# Design review: a nanobody against ribosomal protein bL21

The target was bacterial large ribosomal subunit protein bL21: MEVYAIVDVGGHQLKIAPNSVLRVPRMSNEVGDAVGLDRVLILSNGKSVEVGKPYIEGKRLQAEVVRHGKEKKIVIFKKKRRKNYRRKKGHRQPFTEIRILDFPS

The starting binder was this nanobody (VHH): QVQLVESGGGLVQPGGSLRLSCAASGSTSGIYNMGWYRQAPGEQRESVASMRSDGLAYYADSVKGRFTISRDNAKNTVALQMNSLKPEDTAVYYCHAATRSGKRSATYWGQGTQVTVSS

This is the structural model for those sequences.
Amino acid sequence: MEVYAIVDVGGHQLKIAPNSVLRVPRMSNEVGDAVGLDRVLILSNGKSVEVGKPYIEGKRLQAEVVRHGKEKKIVIFKKKRRKNYRRKKGHRQPFTEIRILDFPS
Amino acid sequence: QVQLVESGGGLVQPGGSLRLSCAASGSTSGIYNMGWYRQAPGEQRESVASMRSDGLAYYADSVKGRFTISRDNAKNTVALQMNSLKPEDTAVYYCHAATRSGKRSATYWGQGTQVTVSS
Repeated sequence: MEVYAIVDVGGHQLKIAPNSVLRVPRMSNEVGDAVGLDRVLILSNGKSVEVGKPYIEGKRLQAEVVRHGKEKKIVIFKKKRRKNYRRKKGHRQPFTEIRILDFPS
Repeated sequence: QVQLVESGGGLVQPGGSLRLSCAASGSTSGIYNMGWYRQAPGEQRESVASMRSDGLAYYADSVKGRFTISRDNAKNTVALQMNSLKPEDTAVYYCHAATRSGKRSATYWGQGTQVTVSS
């Protein structure tokens, strides 16, 4: 049976495994800090699956912040004949990468 | 109360190798993850590699294939074999450990060891 969890981070539901690296909205934590994910919807430990209502009570996945960064600018192809496309200044969404360290049993 | 002591840093030419080592002392029974971060001047500290007590390893993309992490749980040591070193690997390398006791967790840092890759 697969070891995995489904968590809610920033309104998004993500499937993760031990050692997964996730991009989440930028957090205030420093690189190397321990952080926890409390909003666990599903947890599979390899033998059984626990399902939350909507979150599993008392479950917290441990993670650490591995880096902060910004998303790459999106390149959009535009027709440049008669119209002057206003370019919004490049916006790169800030993010934090966290690594899942520990699954509760 | 975990103390981490790094060793093995130094000056090496591009393409060379170094082996970093770190020993943990104190209340070590709760350590479940040990690894390495690095920080170059003016840059953000970044994760390099880590290893859980069960042997599951993580590597940053920039070092995959060149660095190998290993861990001796009985001695509470972690080592980083760094091969094919490049000038961009120049940084202070910090040993890092994560502990867990029930729902409480904590992280600990070594003092750092300088690695300089220069021709």

The site lay across the target's strands and neighbouring loops. It mixed nonpolar residues (P18, V21, A34, V66, L101) with acids (D33, E64, D102), arginines (R60, R99) and the polar N19 and Q62.

All structures and binding outcomes here were computed, and none was measured. Numbering is sequential along each chain, with no antibody scheme applied. Below, residues belong to the binder unless marked as the target's. Each design was built on and compared with the incumbent, the best design up to that point.

## The CDR loops and the target's strands

The first design made R52->K + A98->V, in CDR2 and CDR3. The starting nanobody had no reliable placement on the target, so neither old residue had assignable contacts. The pair was predicted to bind worse. Its placement was also uncertain, leaving no structural explanation.

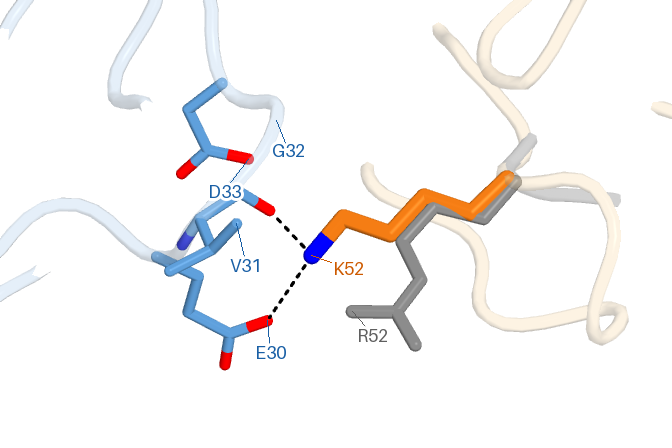
R52->K is shown near target E30, V31, G32 and D33, with the old binder laid onto the new pose, the old side chain gray, the new one orange and target residues blue. Throughout, dashed lines are the polar contacts of just the one model drawn; the text goes by what most predictions agree on, which may be fewer bonds.

Next came N33->K + A98->H, in CDR1 and CDR3, again at positions without known partners. This design was predicted to bind worse than the start. The model could not settle on a pose, so contacts offered no reason.

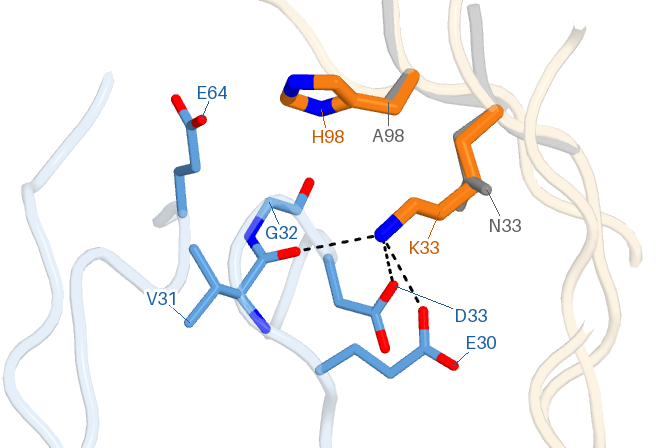
N33->K + A98->H is shown near target V31, G32, D33 and E64, with the old binder laid onto the new pose.

A98->I + R100->K changed two CDR3 residues of the still unplaced starting nanobody. It was predicted to bind far better and became the incumbent. A defined pose appeared, with I98 against target A34 and E64, and K100 in a salt bridge with target D102. Isoleucine may have filled space that alanine and valine could not reach, although neither change was tested alone.

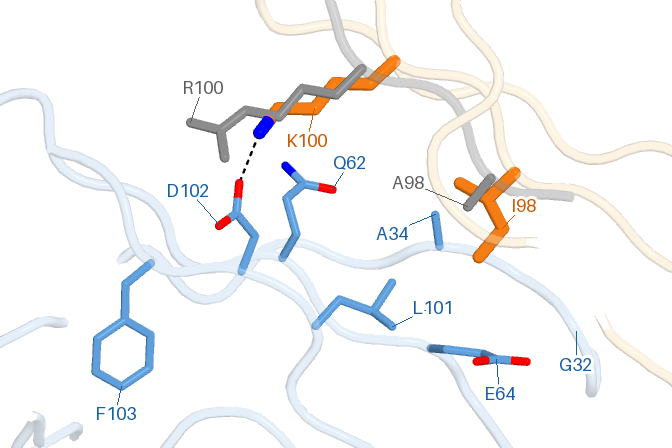
A98->I + R100->K is shown with target A34, Q62, E64, L101 and D102.

## Around target R99 and E64

In R52->L + T107->V, the old arginine had hydrogen-bonded to the backbone of target L101, and the threonine had rested against target D33. Predicted to bind better, the design took over as incumbent. L52 nestled among target P18, R99 and L101, while V107 reached target A34 as well as D33. S50 and S53 gained hydrogen bonds to target E64 and D102 respectively, though Y32 lost its hydrogen bonds and K100 its salt bridge. Leucine plausibly suited this partly nonpolar patch and removed a positive charge near target R99, but valine may also have contributed.

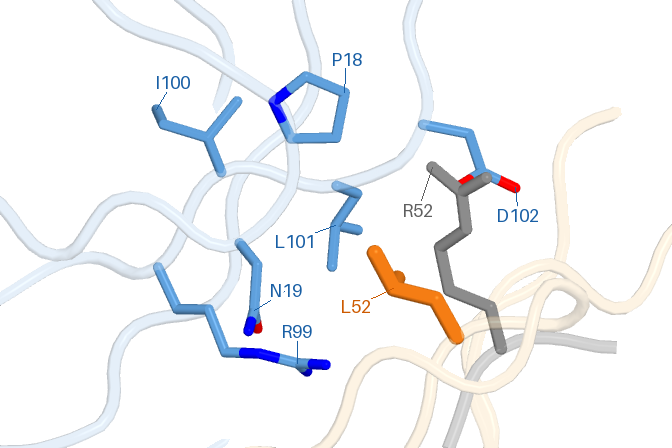
R52->L is shown with target P18, R99, L101 and D102.

N33->V + H96->S replaced two polar residues. N33 had hydrogen-bonded to target E64 and R99 and touched target L101. H96 had lain against target G32 and E64, bonding to the glycine's backbone. The result was predicted to bind far worse and had no dependable pose. Valine's side chain cannot hydrogen-bond and serine is much shorter than histidine, so either change could have removed an anchor.

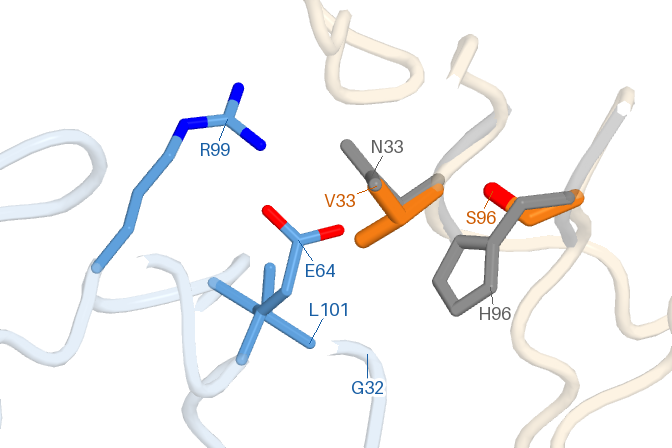
N33->V + H96->S is laid onto the earlier design's pose beside target G32, E64, R99 and L101.

## Beside target Q62

With S101->Y + S105->A, the first serine had no steady partner and the second had hydrogen-bonded to target Q62. Predicted binding was about the same, and the incumbent stayed. Y101 found no lasting contact, and A105 only grazed target A34 and Q62. The serine's hydrogen bond thus appeared dispensable.

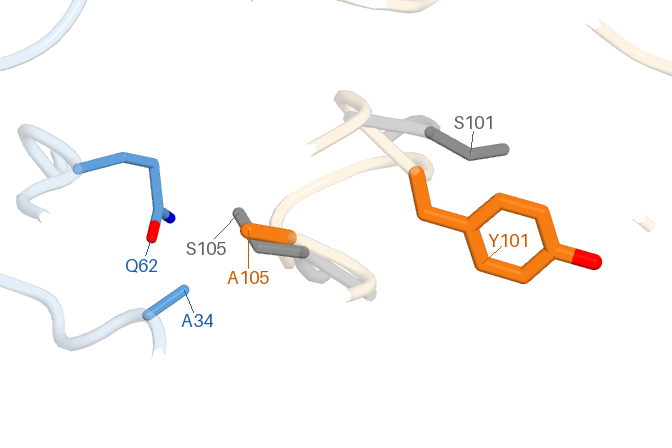
S101->Y + S105->A is shown with target A34 and Q62.

Those changes returned in Y32->S + T99->S + S101->Y + S105->A. Y32 had leaned on target Q62, the partner of S105, while T99 and S101 had no steady contacts. This combination was predicted to bind better, and all four changes were carried forward. S32 only brushed target L101 and D102, A105 sat against target Q62, and S99 and Y101 stayed unengaged. K100 now touched target Q62, regained its salt bridge with target D102 and bonded to that residue's backbone. Removing the bulky Y32 may have made room for the lysine, though that change was not isolated.

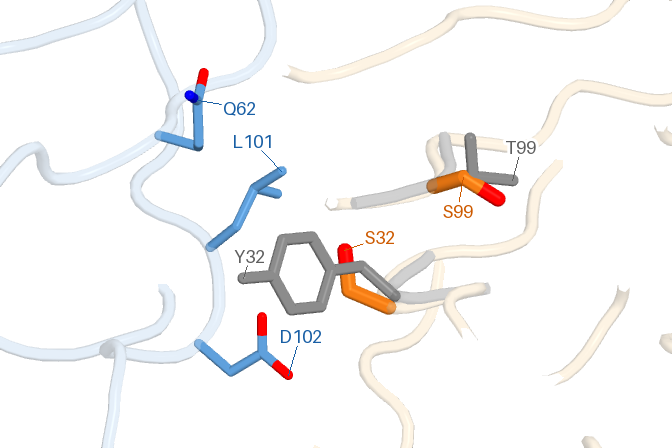
Y32->S + T99->S is shown with target Q62, L101 and D102.

## CDR1 and CDR2 around target L101

S50->R + L52->F enlarged two CDR2 residues. S50 had hydrogen-bonded to target E64 and R99, and L52 had fitted against target P18, R99 and L101. The design was predicted to bind far worse and could not be placed reliably. Crowding was a likely cause, perhaps with repulsion between the new arginine and target R99.

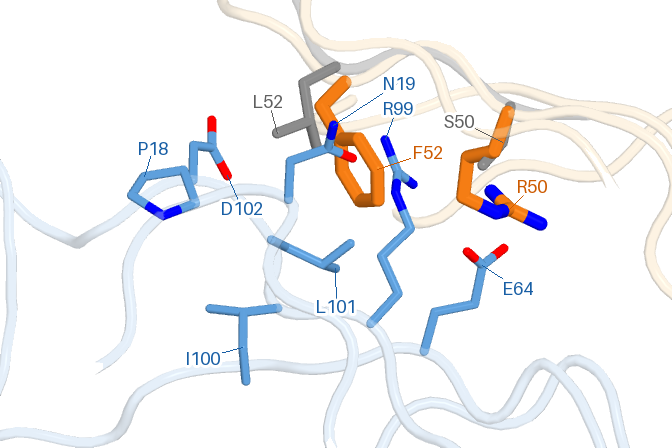
S50->R + L52->F is laid onto the earlier design's pose beside target P18, E64, R99 and L101.

The next design was N33->A + L52->R + S53->D + L56->T. N33 had bridged target E64 and R99, L52 had covered the patch at target P18 and L101, and S53 had skimmed target D102. L56 had lain against target P18 and N19, its backbone bonded to target R99. Together the changes were predicted to bind far worse.

A33 lost the bridging bonds, and T56 kept only the backbone bond. R52 formed a salt bridge with target D102 but sat near the positive target R99, while D53 put a negative charge beside target D102. K100 also lost its salt bridge. Lost contacts and like charges probably outweighed the new ion pair.

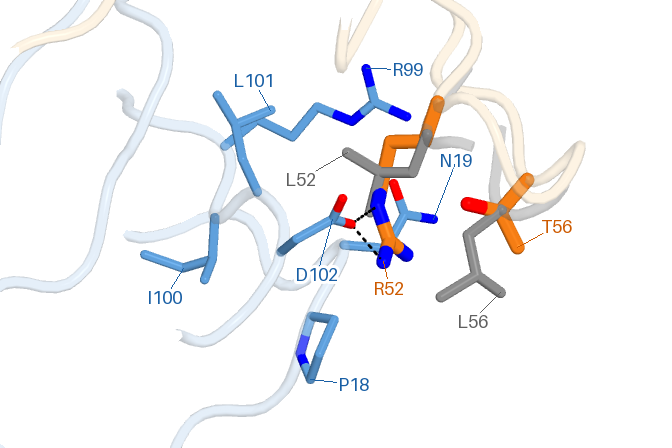
L52->R + L56->T is shown with target P18, N19, R99 and D102.

N33->A + A105->S changed the asparagine linking target E64 and R99 and the alanine beside target Q62. It was predicted to bind far worse. A33 now only grazed target V31, S105 bonded to target D33, and K100 let go of target Q62 and D102, suggesting a shifted pose. Since earlier incumbents had carried S105, losing N33 was the likelier cause.

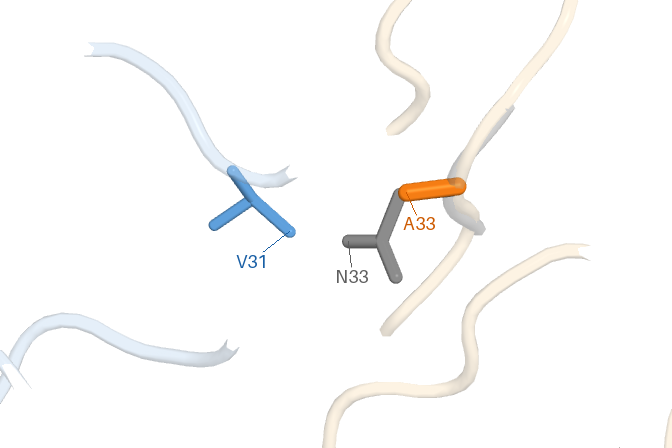
N33->A is shown near target V31, with the old binder laid onto the new pose.

## The rim at target G58 and R60

Before M51->L + K103->Y, the methionine had made faint contact with target R99. The lysine had lain along target G58 and R60, with a backbone hydrogen bond to target Q62. The design was predicted to bind about as well as the incumbent and was not kept. L51 remained peripheral, while Y103 preserved the lysine's contacts and added a backbone bond to target R60. S53 gained a bond to target D102 and S50 lost one to target E64, so gains and losses may have cancelled.

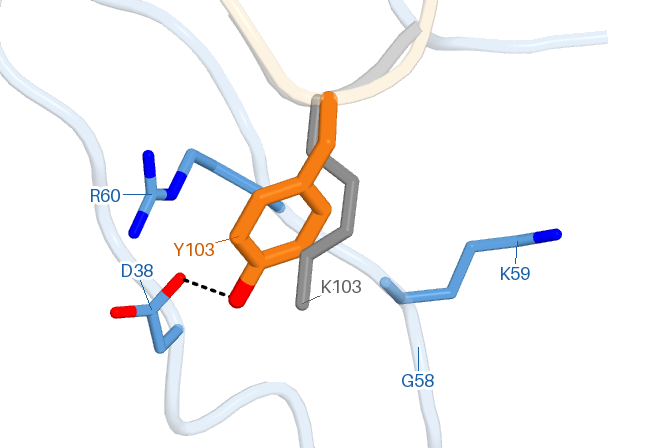
K103->Y is shown with target D38, G58, K59 and R60.

N33->F + K103->R altered the same rim lysine along with the asparagine bonded to target E64 and R99. This pair was predicted to bind far worse, and no trustworthy pose emerged. Phenylalanine probably crowded the charged pair without supplying hydrogen bonds, though arginine near target R60 may have added to the cost.

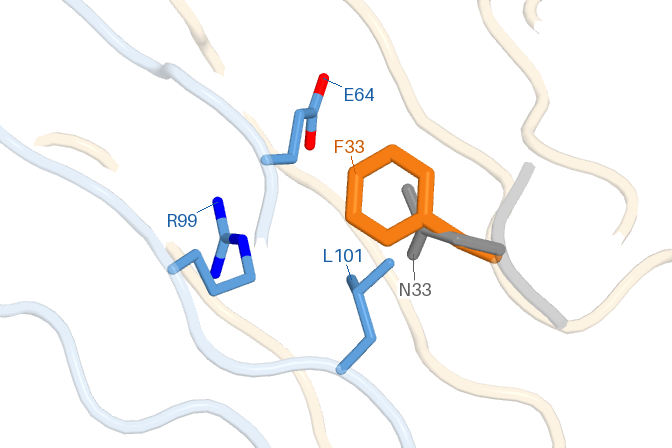
N33->F is shown with target E64, R99 and L101.

S32->R + K103->E replaced a serine lightly touching target L101 and D102 and reversed the charge beside target G58 and R60. Predicted binding was essentially unchanged, so the incumbent remained. R32 formed a salt bridge with target D102 while K100 lost its own, apparently trading one partner for another. E103 kept only the backbone bond to target Q62, suggesting that the lysine's rim contacts mattered little.

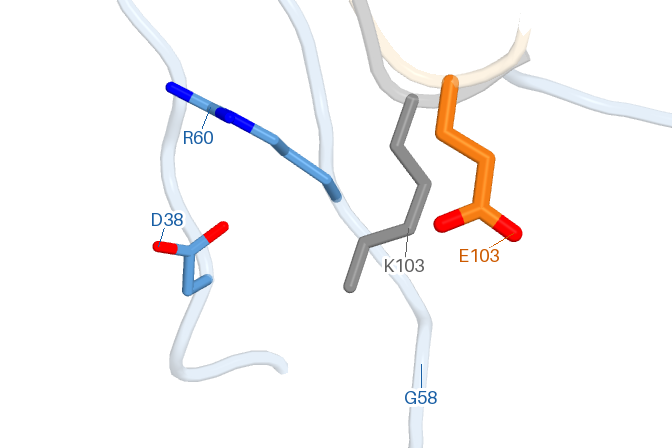
K103->E is shown with target D38, G58 and R60.

## The strand face and its flanking loops

In S32->G + Y58->Q, the serine had been marginal, whereas the tyrosine had spread across target V21, V66 and R99. The design was predicted to bind worse. Q58 touched only target R99, G32 scarcely reached target D102, and S50 and K100 each lost hydrogen bonding. Uncovering the target's valines was a plausible cost, although glycine may also have loosened CDR1.

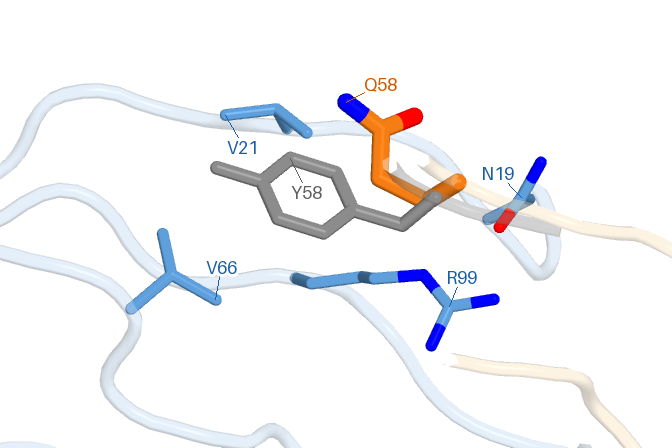
Y58->Q is shown with target N19, V21, V66 and R99.

S50->E + I98->R introduced charges where serine had bonded to target E64 and R99 and isoleucine had contacted target A34, E64 and L101. Predicted to bind far worse, it had no well-defined pose. Glutamate may have repelled target E64, and arginine may have been too long and polar for the isoleucine's place.

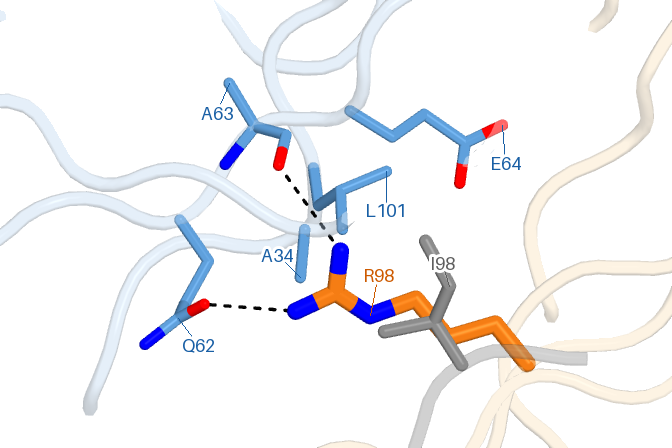
I98->R is shown with target A34, Q62, E64 and L101.

L52->R + K103->R put arginines in place of the leucine on target P18, R99 and L101 and the lysine on target G58 and R60. It was predicted to bind worse. R52 engaged only target L101, bonding to its backbone, and L56 lost target P18. R103 bonded to the backbone of target G58 but lay near the like-charged target R60. Poorer nonpolar contact and repulsion could both have contributed.

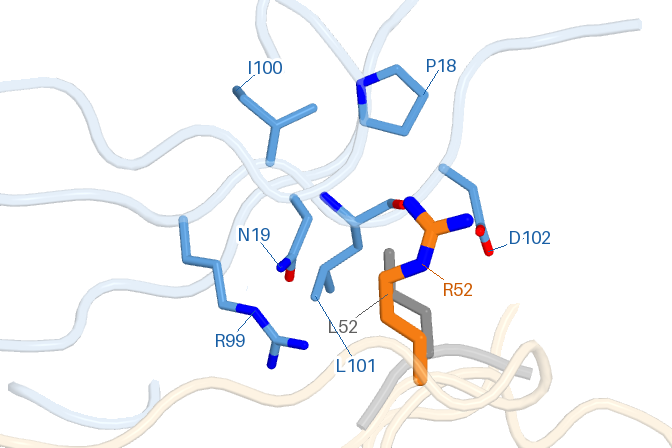
L52->R is shown with target P18, R99, L101 and D102.

S32->N + N33->R changed the serine skimming target D102 and the asparagine spanning target E64 and R99. This design was predicted to bind worse. N32 settled against target D102, and R33 made a salt bridge with target E64 but came close to target R99. S50 lost its bond to target E64, and K100 its salt bridge. A neutral amide can serve both opposite charges, whereas arginine presumably attracted one and repelled the other.

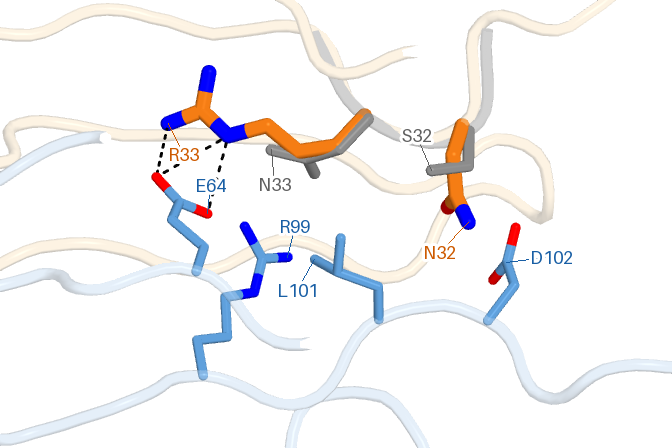
S32->N + N33->R is shown with target E64, R99, L101 and D102.

L56->Y + Y58->L + K103->M + V107->Y ranged across the interface. L56 had contacted target P18 and N19, and Y58 target V21, V66 and R99. K103 had met target G58 and R60, and V107 target D33 and A34. The combination was predicted to bind far worse, with its placement left uncertain. The new tyrosines may have been too bulky, or the ring at 58 may have been missed, but no single cause could be assigned.

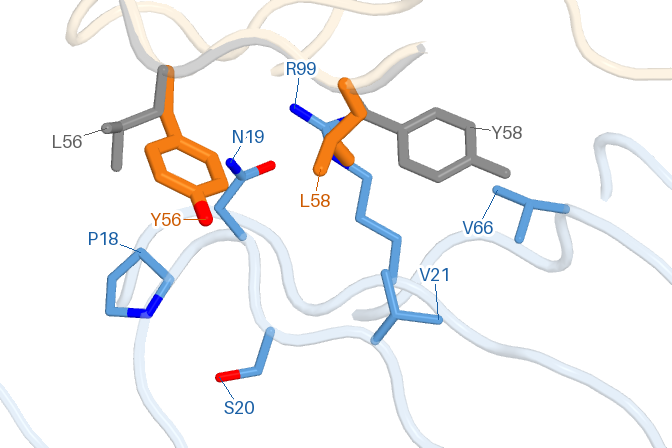
L56->Y + Y58->L is laid onto the earlier design's pose beside target P18, N19, V21, V66 and R99.

Y58->W + I98->H replaced the tyrosine over target V21, V66 and R99 and the isoleucine against target A34, E64 and L101. The pair was predicted to bind worse. H98 kept those neighbours and added a hydrogen bond to target E64, while W58 lost target V66. S47 and S53 gained bonds, but N33 lost its bond to target R99 and S50 its bond to target E64. The new rings seemed to disturb the central polar network.

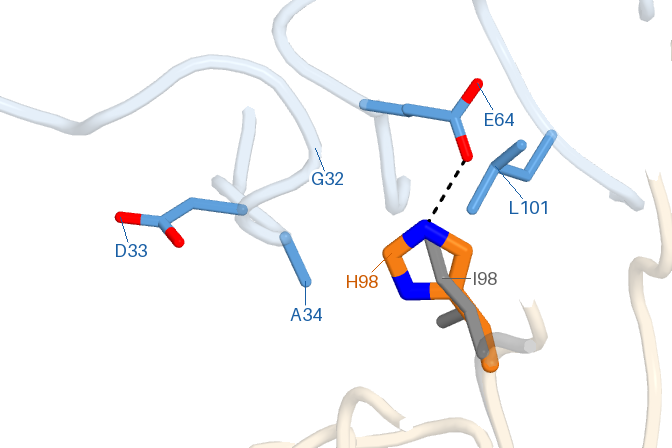
I98->H is shown with target G32, D33, A34, E64 and L101.

## The whole interface

The best design carried Y32->S + R52->L + A98->I + T99->S + R100->K + S101->Y + S105->A + T107->V. It was predicted to bind far better than the start, with a confidently modelled interface.

Its sequence was: QVQLVESGGGLVQPGGSLRLSCAASGSTSGISNMGWYRQAPGEQRESVASMLSDGLAYYADSVKGRFTISRDNAKNTVALQMNSLKPEDTAVYYCHAISKYGKRAAVYWGQGTQVTVSS

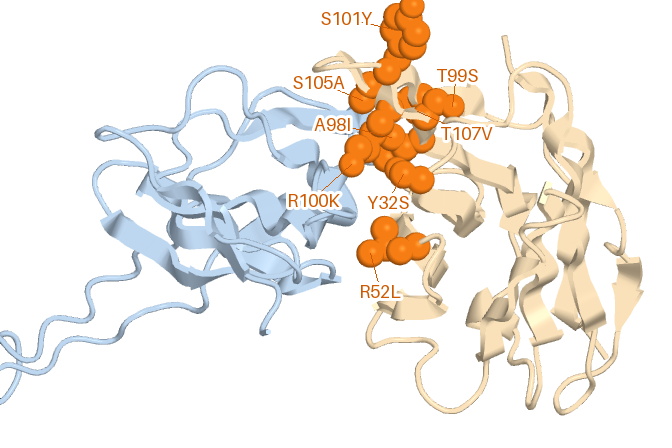
The final complex is shown with the target pale blue, the binder pale orange and side chains that differ from the start as orange spheres.

The predictions favored small, neutral hydrogen-bonding residues facing target E64 and R99, namely N33 and S50, supported by Y37 and H96 at target E64. Every design replacing N33 was predicted to bind worse or far worse, though each carried other changes too.

Around that centre, they favored medium-sized aliphatic side chains: L52 and L56 by target P18, and I98 and V107 by target A34. Y58 supplied a ring across target V21 and V66, and K100 a positive partner for target D102, alongside a small residue at binder position 32. Binder positions 51, 101 and 103 looked more permissive.

The predictions argued against bulk or charge at binder positions 33 and 50, polar replacements for I98, arginine near target R99 or R60, and acids near target E64 or D102. An added salt bridge or hydrogen bond did not improve predicted binding when it came at the expense of the polar centre or the nonpolar contacts around it.